The target was UPF0102 protein HMPREF1253_1062 from Bacillota, possibly a single domain of it.

Target sequence: MNKYYGNLGEDIACNFLKNEGYEILDRNYRIINSEIDIIARDRATLVFVEVKTRNNENYGRAVEAVTDTKIKRIITGAKNYIYTKKFFDVSVRFDVIEVYLKSGKINHIKDAFSVL

Starting nanobody, numbered sequentially along the chain: QVQLQESGGGLVMTGGSLRLSCAVSGRTDSVDFMAWFRQAPGKEREFVSGMFWKGDSTYSADSVKDRFTISRDKTKNTVYLQMNSLKPEDTAVYYCAAIRFRPTVGLQDPDDYTYWGQGTQVTVSS

A model of the two together, with the target as the first chain:
Amino acid sequence: MNKYYGNLGEDIACNFLKNEGYEILDRNYRIINSEIDIIARDRATLVFVEVKTRNNENYGRAVEAVTDTKIKRIITGAKNYIYTKKFFDVSVRFDVIEVYLKSGKINHIKDAFSVL
Amino acid sequence: QVQLQESGGGLVMTGGSLRLSCAVSGRTDSVDFMAWFRQAPGKEREFVSGMFWKGDSTYSADSVKDRFTISRDKTKNTVYLQMNSLKPEDTAVYYCAAIRFRPTVGLQDPDDYTYWGQGTQVTVSS
Repeated sequence: MNKYYGNLGEDIACNFLKNEGYEILDRNYRIINSEIDIIARDRATLVFVEVKTRNNENYGRAVEAVTDTKIKRIITGAKNYIYTKKFFDVSVRFDVIEVYLKSGKINHIKDAFSVL
Repeated sequence: QVQLQESGGGLVMTGGSLRLSCAVSGRTDSVDFMAWFRQAPGKEREFVSGMFWKGDSTYSADSVKDRFTISRDKTKNTVYLQMNSLKPEDTAVYYCAAIRFRPTVGLQDPDDYTYWGQGTQVTVSS
């Protein structure tokens, strides 16, 4: 079940971040044209995280990139979150966490894309 | 700087139960995930069960997920492995291990674990 595996991968990513010292602010933040899997704080930086969950083990292959369309949607959601939650003068970062359910591999790609 | 010491191993009959303990000492702020591994004679060390040091989530290998439970006593810095319905194929040396996370980590990969206990023998007889 893709929904079951996606939820498990997101739970793993969330616990991974907690143990790296992040504060989890929100999960599954949704607006009309955007969905952000995890919103966290790394000290003074607000971090928006896309979680990619895999059942396959492809350690040597290039990681699937987040599409340009998805990037734009994540950025839109992040701007909405910052405005709505009234964050002022906050540093912002966009990360990807890959979770491989079978092996337990976790790959945290910090600063995976940016708002230019 | 993290020290792990297992106890609770022994001989048990098929269908029996054992509870392994892992005492954690030293710089516990360097521990992000705790796991039990086991190694049977002539086999590679394999992941059994693990838990995040912060959070409630635990994970077990498919072969043991209905029979083995990892837990922690937060007041004693002790991690447990409750093993029920033991089978002869569970016979192995059981190791407690700890990892400090890096951006890339394999929770089931023994090569990614920094701290190891000495191991405790579990023998399941017919």

All structures and binding effects here were computed, so experiments might show something different.

Round 1 tested Q108->N in the binder's CDR3 loop. Q108 hydrogen-bonded to the backbone of target K102 and packed against target S103. Predicted binding was greatly reduced, and the starting design remained the reference. The variant had no reliable placement on the target. Asparagine keeps the amide but is one carbon shorter, a change this version of the loop apparently could not absorb.

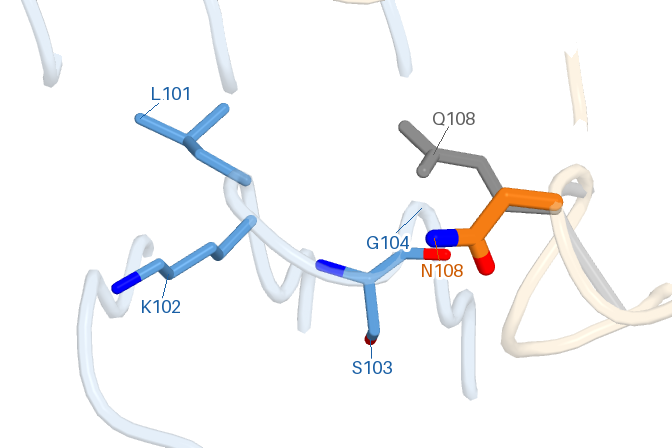
Q108->N overlaid on the earlier pose near target K102 and S103, with the old side chain gray, the new one orange and target residues blue. Each close-up shows one of several predicted models, with close polar atoms joined by dashes; only those that persist from model to model count as bonds in the text.

Round 2 made L107->G in CDR3. L107 formed a backbone-to-backbone hydrogen bond with target G104 and packed against target G104 and I106. The predicted effect was strongly negative, with no well-defined complex. Glycine can still make backbone bonds, but it offers no hydrophobic side chain and adds flexibility, either of which could have loosened this segment.

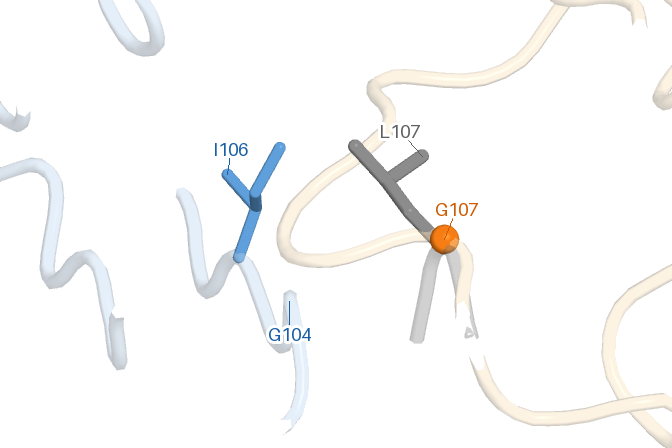
L107->G overlaid on the earlier pose, with target G104 and I106.

Round 3 introduced S30->D in CDR1, where the serine had no persistent contact with the target. The modelled interaction got stronger, and this variant became the reference. D30 also stayed clear of the target. Meanwhile, binder Y59 left target I12, packed against target G104 and hydrogen-bonded to the backbones of target L101 and G104. The benefit was presumably indirect, though the contacts did not show how it arose.

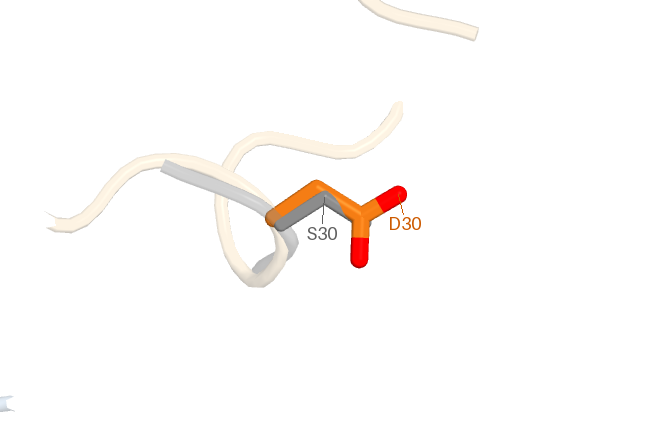
S30->D, with no target residue near enough to draw.

Round 4 combined D32->S + Q108->G. In CDR1, D32 rested against N19 of the target's helix, while Q108 held target K102 and S103. The result was a large predicted loss, and the binding geometry became uncertain. Side chains were trimmed at separate parts of the interface, so this round could not apportion the blame.

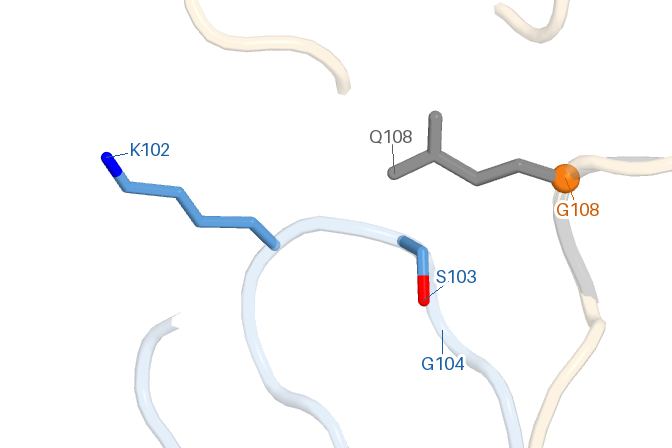
Q108->G overlaid on the earlier pose, with target K102, S103 and G104.

Round 5 tried D32->S alone, again changing the residue that lay against target N19. This variant was expected to be a much weaker binder and could not be placed with confidence. D32->S was thus sufficient for a loss in this background, perhaps because the design depended on aspartate's greater reach or its charge.

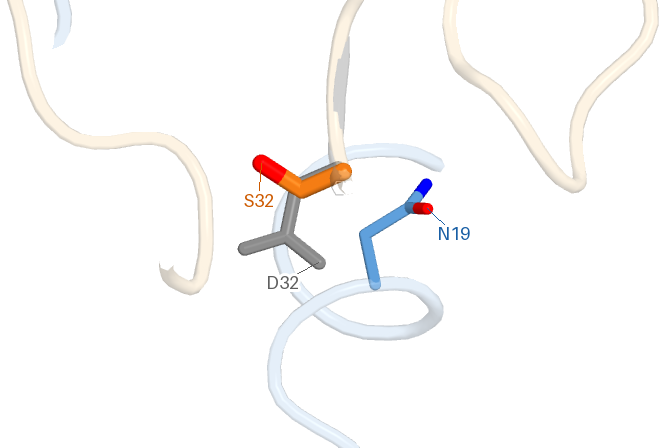
D32->S overlaid on the earlier pose beside target N19.

Round 6 examined D111->S, at a CDR3 position with no lasting target contact. Predicted binding was essentially unchanged, and the substitution was not kept. Serine made no regular contact either, suggesting that the charge here mattered little.

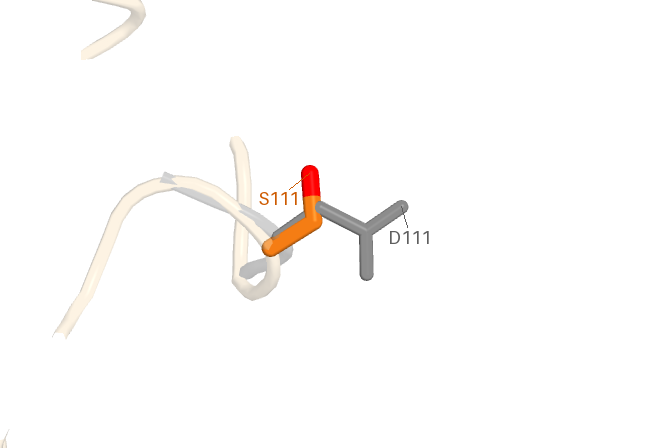
D111->S, with no target residue within drawing range.

Round 7 paired F101->L + L107->T in CDR3. Binder F101 lay against target F16, N19 and E20, and L107 against target G104 and I106. The modelled interaction got much weaker, leaving no dependable pose. Leucine lacks the broad aromatic face of phenylalanine, and threonine is smaller and more polar than leucine. Either substitution could have eroded hydrophobic packing.

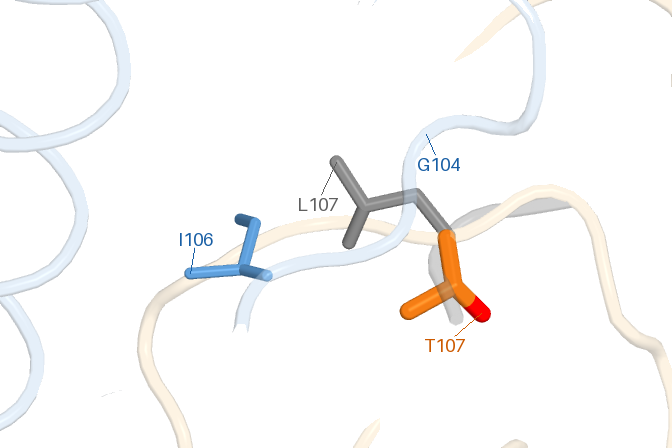
L107->T overlaid on the earlier pose, with target G104 and I106.

Round 8 made G106->T in CDR3, where the glycine only grazed target G104 and K105. A large predicted loss followed, and the complex was poorly defined. Threonine branches close to the backbone and allows fewer conformations than glycine, which may have been incompatible with the loop as it then stood.

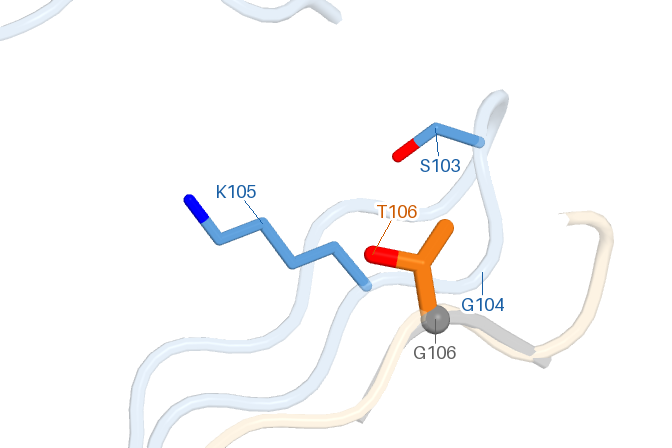
G106->T overlaid on the earlier pose, with target S103, G104 and K105.

Round 9 tested T104->S at the CDR3 residue that hydrogen-bonded to target N107. Predicted binding was sharply reduced, with no trustworthy pose. Because serine retains a hydroxyl, hydrogen-bonding ability alone seemed insufficient. Threonine's methyl group may have helped orient the side chain or favored an extended backbone.

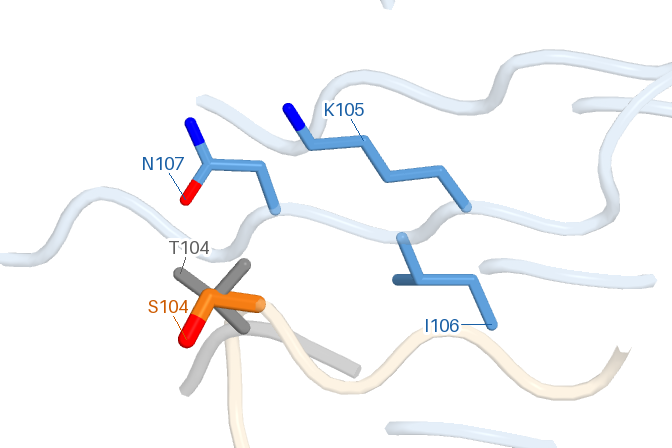
T104->S overlaid on the earlier pose, with target K105, I106 and N107.

Round 10 joined F101->I + P103->Y. F101 covered target F16, N19 and E20, and binder P103 shared a backbone hydrogen bond with target H108. The predicted effect was strongly negative, and no convincing arrangement emerged. The missing ring at 101 or the added bulk at 103 might have been responsible, but neither was tested alone.

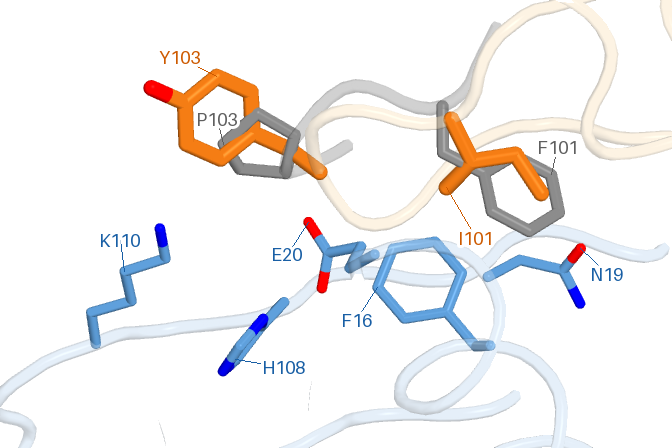
F101->I + P103->Y overlaid on the earlier pose, with target F16, N19, E20 and H108.

Round 11 combined P103->N + G106->T. The proline bonded through its backbone to target H108, and the glycine brushed target G104 and K105. Predicted binding was improved, and both substitutions joined D30 in the new reference. N103 preserved the bond to H108, while T106 packed against target S103 and K105. Binder T104 gained packing against target N107, and binder Q108 added a backbone-to-backbone bond with target S103. Binder Y59 returned to target I12, giving up its contacts with target L101 and G104.

The comparison with round 8 was informative: T106 was harmful alongside P103 but was part of a predicted gain alongside N103. Removing the proline ring may have freed the loop to fit threonine against the target's strand. Whether N103 would have helped without T106 remained unknown.

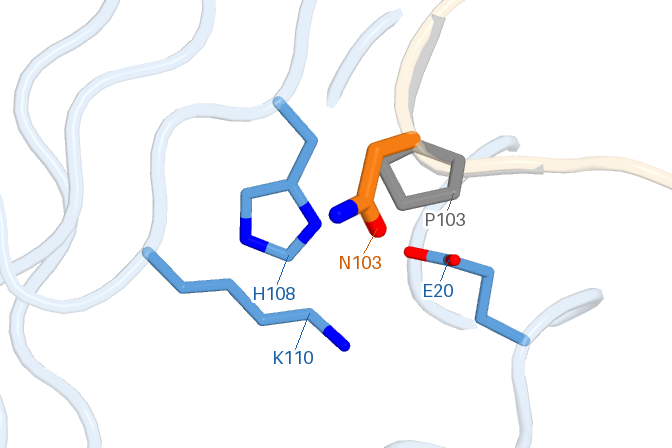
P103->N, with target E20, H108 and K110.

Round 12 revisited Q108->N. In this reference, Q108 bonded to the backbones of target K102 and S103 and packed against S103. Predicted binding was about the same, so glutamine stayed. N108 kept these interactions and added another hydrogen bond to the S103 backbone. The contrast with round 1 suggested that the remodelled loop was secure enough to accept the shorter amide.

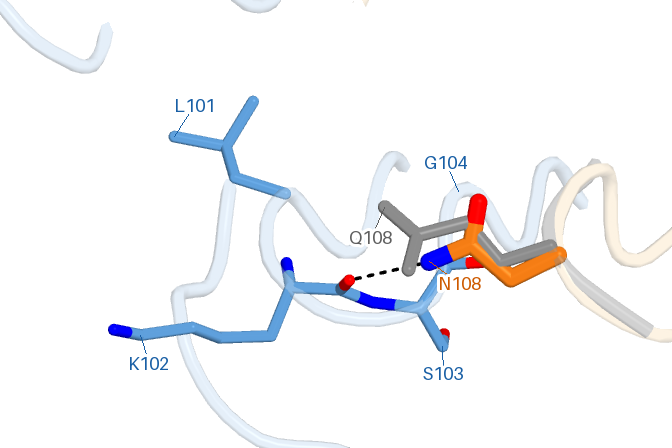
Q108->N, with target L101, K102, S103 and G104.

Round 13 tried D32->S + Q108->N, altering the residues that met target N19 and target K102 and S103, respectively. There was no appreciable predicted gain or loss, and the reference stood. S32 made only glancing contact with N19, but binder F52 now packed against that residue, and N108 held K102 and S103. Each substitution had been very damaging earlier, so their tolerance here probably reflected better support from the rest of the interface.

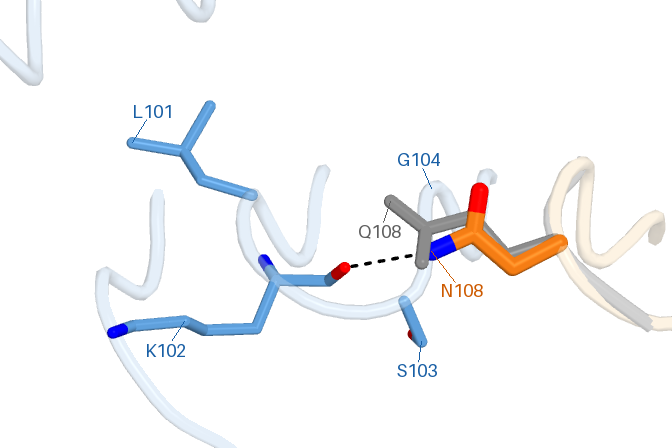
Q108->N from the paired substitution, with target K102, S103 and G104.

Round 14 made F52->Y + Y59->L in CDR2. F52 sat against target I12, N15 and F16, and Y59 against target I12. The variant was expected to be a far weaker binder, and its position on the target was unresolved. A hydroxyl at 52 may have fitted poorly against this largely hydrophobic patch, or leucine at 59 may have covered it less well.

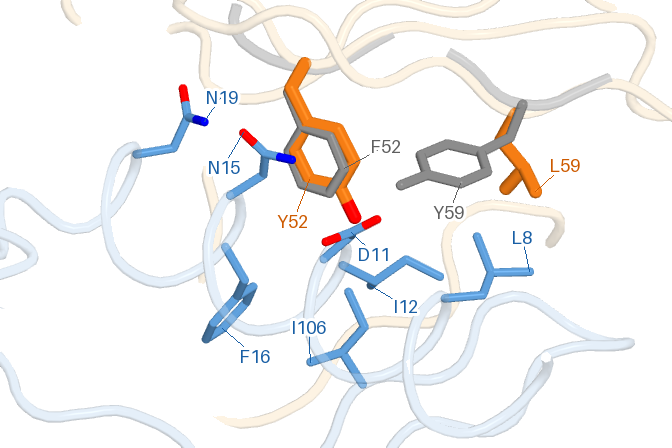
F52->Y + Y59->L overlaid on the earlier pose, with target L8, I12, N15 and F16.

Round 15 returned to D111->S, with the aspartate still making no sustained target contact. The predicted effect was neutral, and D111 was retained. Serine again stayed off the interface, consistent with a position that contributed little in either background.

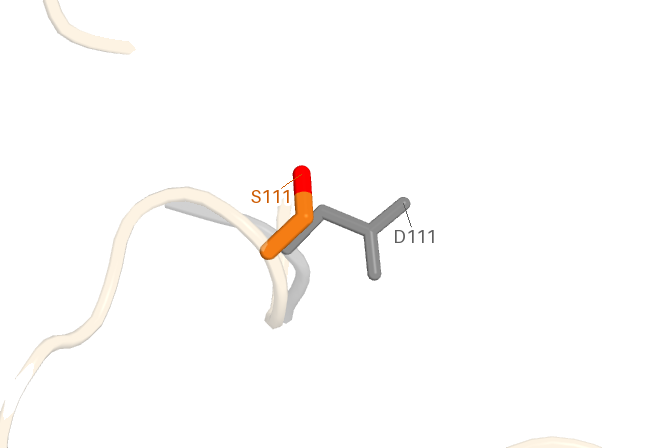
D111->S, with no target residue close enough to appear.

Round 16 paired G55->P + F101->Y. G55 in CDR2 lightly touched target N15, and F101 packed against target F16, N19 and E20. The modelled interaction got far weaker. The nanobody adopted a different pose, with P55 against target E57, Y100 and K105, and Y101 against target K105. Proline might have distorted CDR2, or the added hydroxyl might have disturbed packing on the helix. The new contacts evidently did not compensate.

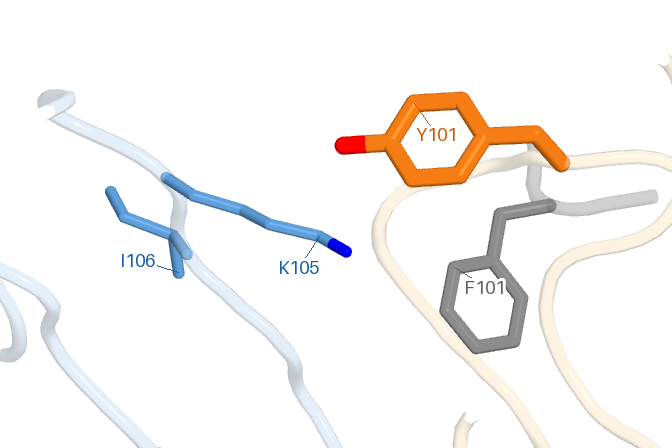
F101->Y near target K105 and I106, with the old binder overlaid on the new pose.

Round 17 tested Y59->R + N103->L. Y59 packed against target I12, and N103 made the backbone bond to target H108. Predicted binding was greatly reduced, and no pose was credible. Arginine may have put a charge beside hydrophobic I12, while leucine may have suited the polar surroundings of position 103 poorly. Their separate effects were unknown.

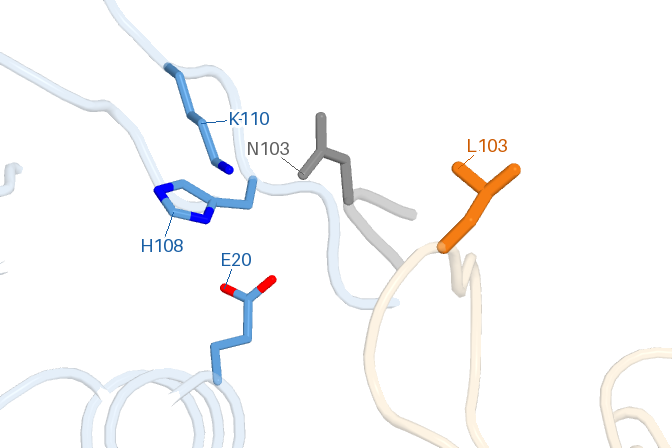
N103->L overlaid on the earlier pose, with target E20, H108 and K110.

Round 18 combined D32->E + Y59->W, at the residues resting on target N19 and I12, respectively. The predicted effect was negative, and the reference was kept. Both contacts survived, but E32 brought its negative charge close to target E20, and binder V105 lost its packing against target I106. Charge repulsion was a plausible cause, although the larger tryptophan could also have shifted the fit.

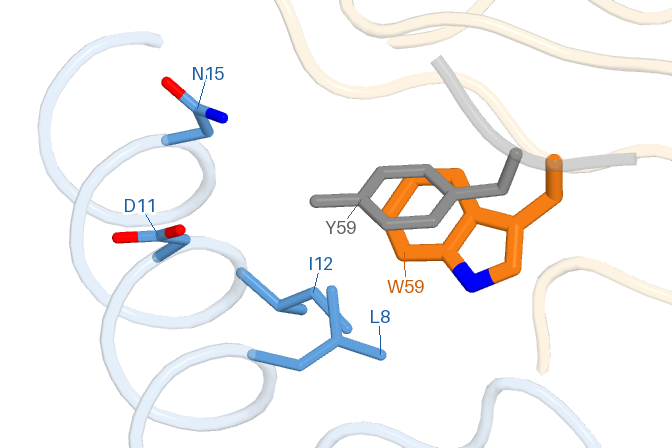
Y59->W, with target L8, D11, I12 and N15.

The best design overall came from round 11 and carried S30->D + P103->N + G106->T. It had a confidently modelled interface and was expected to be a much stronger binder than the starting nanobody.

Final sequence: QVQLQESGGGLVMTGGSLRLSCAVSGRTDDVDFMAWFRQAPGKEREFVSGMFWKGDSTYSADSVKDRFTISRDKTKNTVYLQMNSLKPEDTAVYYCAAIRFRNTVTLQDPDDYTYWGQGTQVTVSS

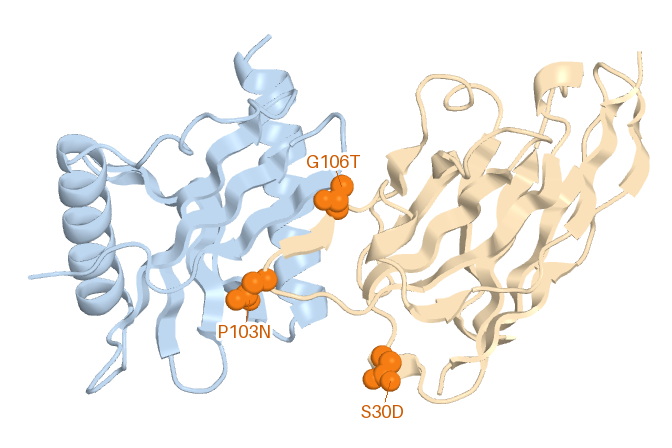
The whole final complex, with the target pale blue, the binder pale orange and side chains that differ from the start as orange spheres.

Overall, the predictions favored a binder that gripped both the target's strand and its neighboring helix. Along the strand and adjoining loop, binder N103, V105, L107 and Q108 made backbone bonds to target H108, I106, G104 and S103, respectively. The preferred side chains were threonine at 104 against target N107, hydrophobic V105 and L107 against target I106, and an amide at 108 reaching the backbone of target K102. Threonine at 106 was favored when accompanied by asparagine at 103.

On the helix, the favored design placed aromatic binder residues F52, Y59 and F101 over the patch around target I12 and F16, although replacements for them were tested only in pairs. Polar contacts bordered this patch, with binder S57 bonding to target N15 and binder K54 and D32 meeting target N19. Away from the target, aspartate was preferred to serine at binder position 30, while position 111 accepted either.

The predictions argued against glycine at binder position 107, serine at 104, and T106 combined with P103. More tentatively, they discouraged replacing the aromatics or extending a negative charge toward target E20. Shorter side chains at binder positions 32 and 108 were tolerated only after CDR3 had been remodelled, so those choices depended on the rest of the design.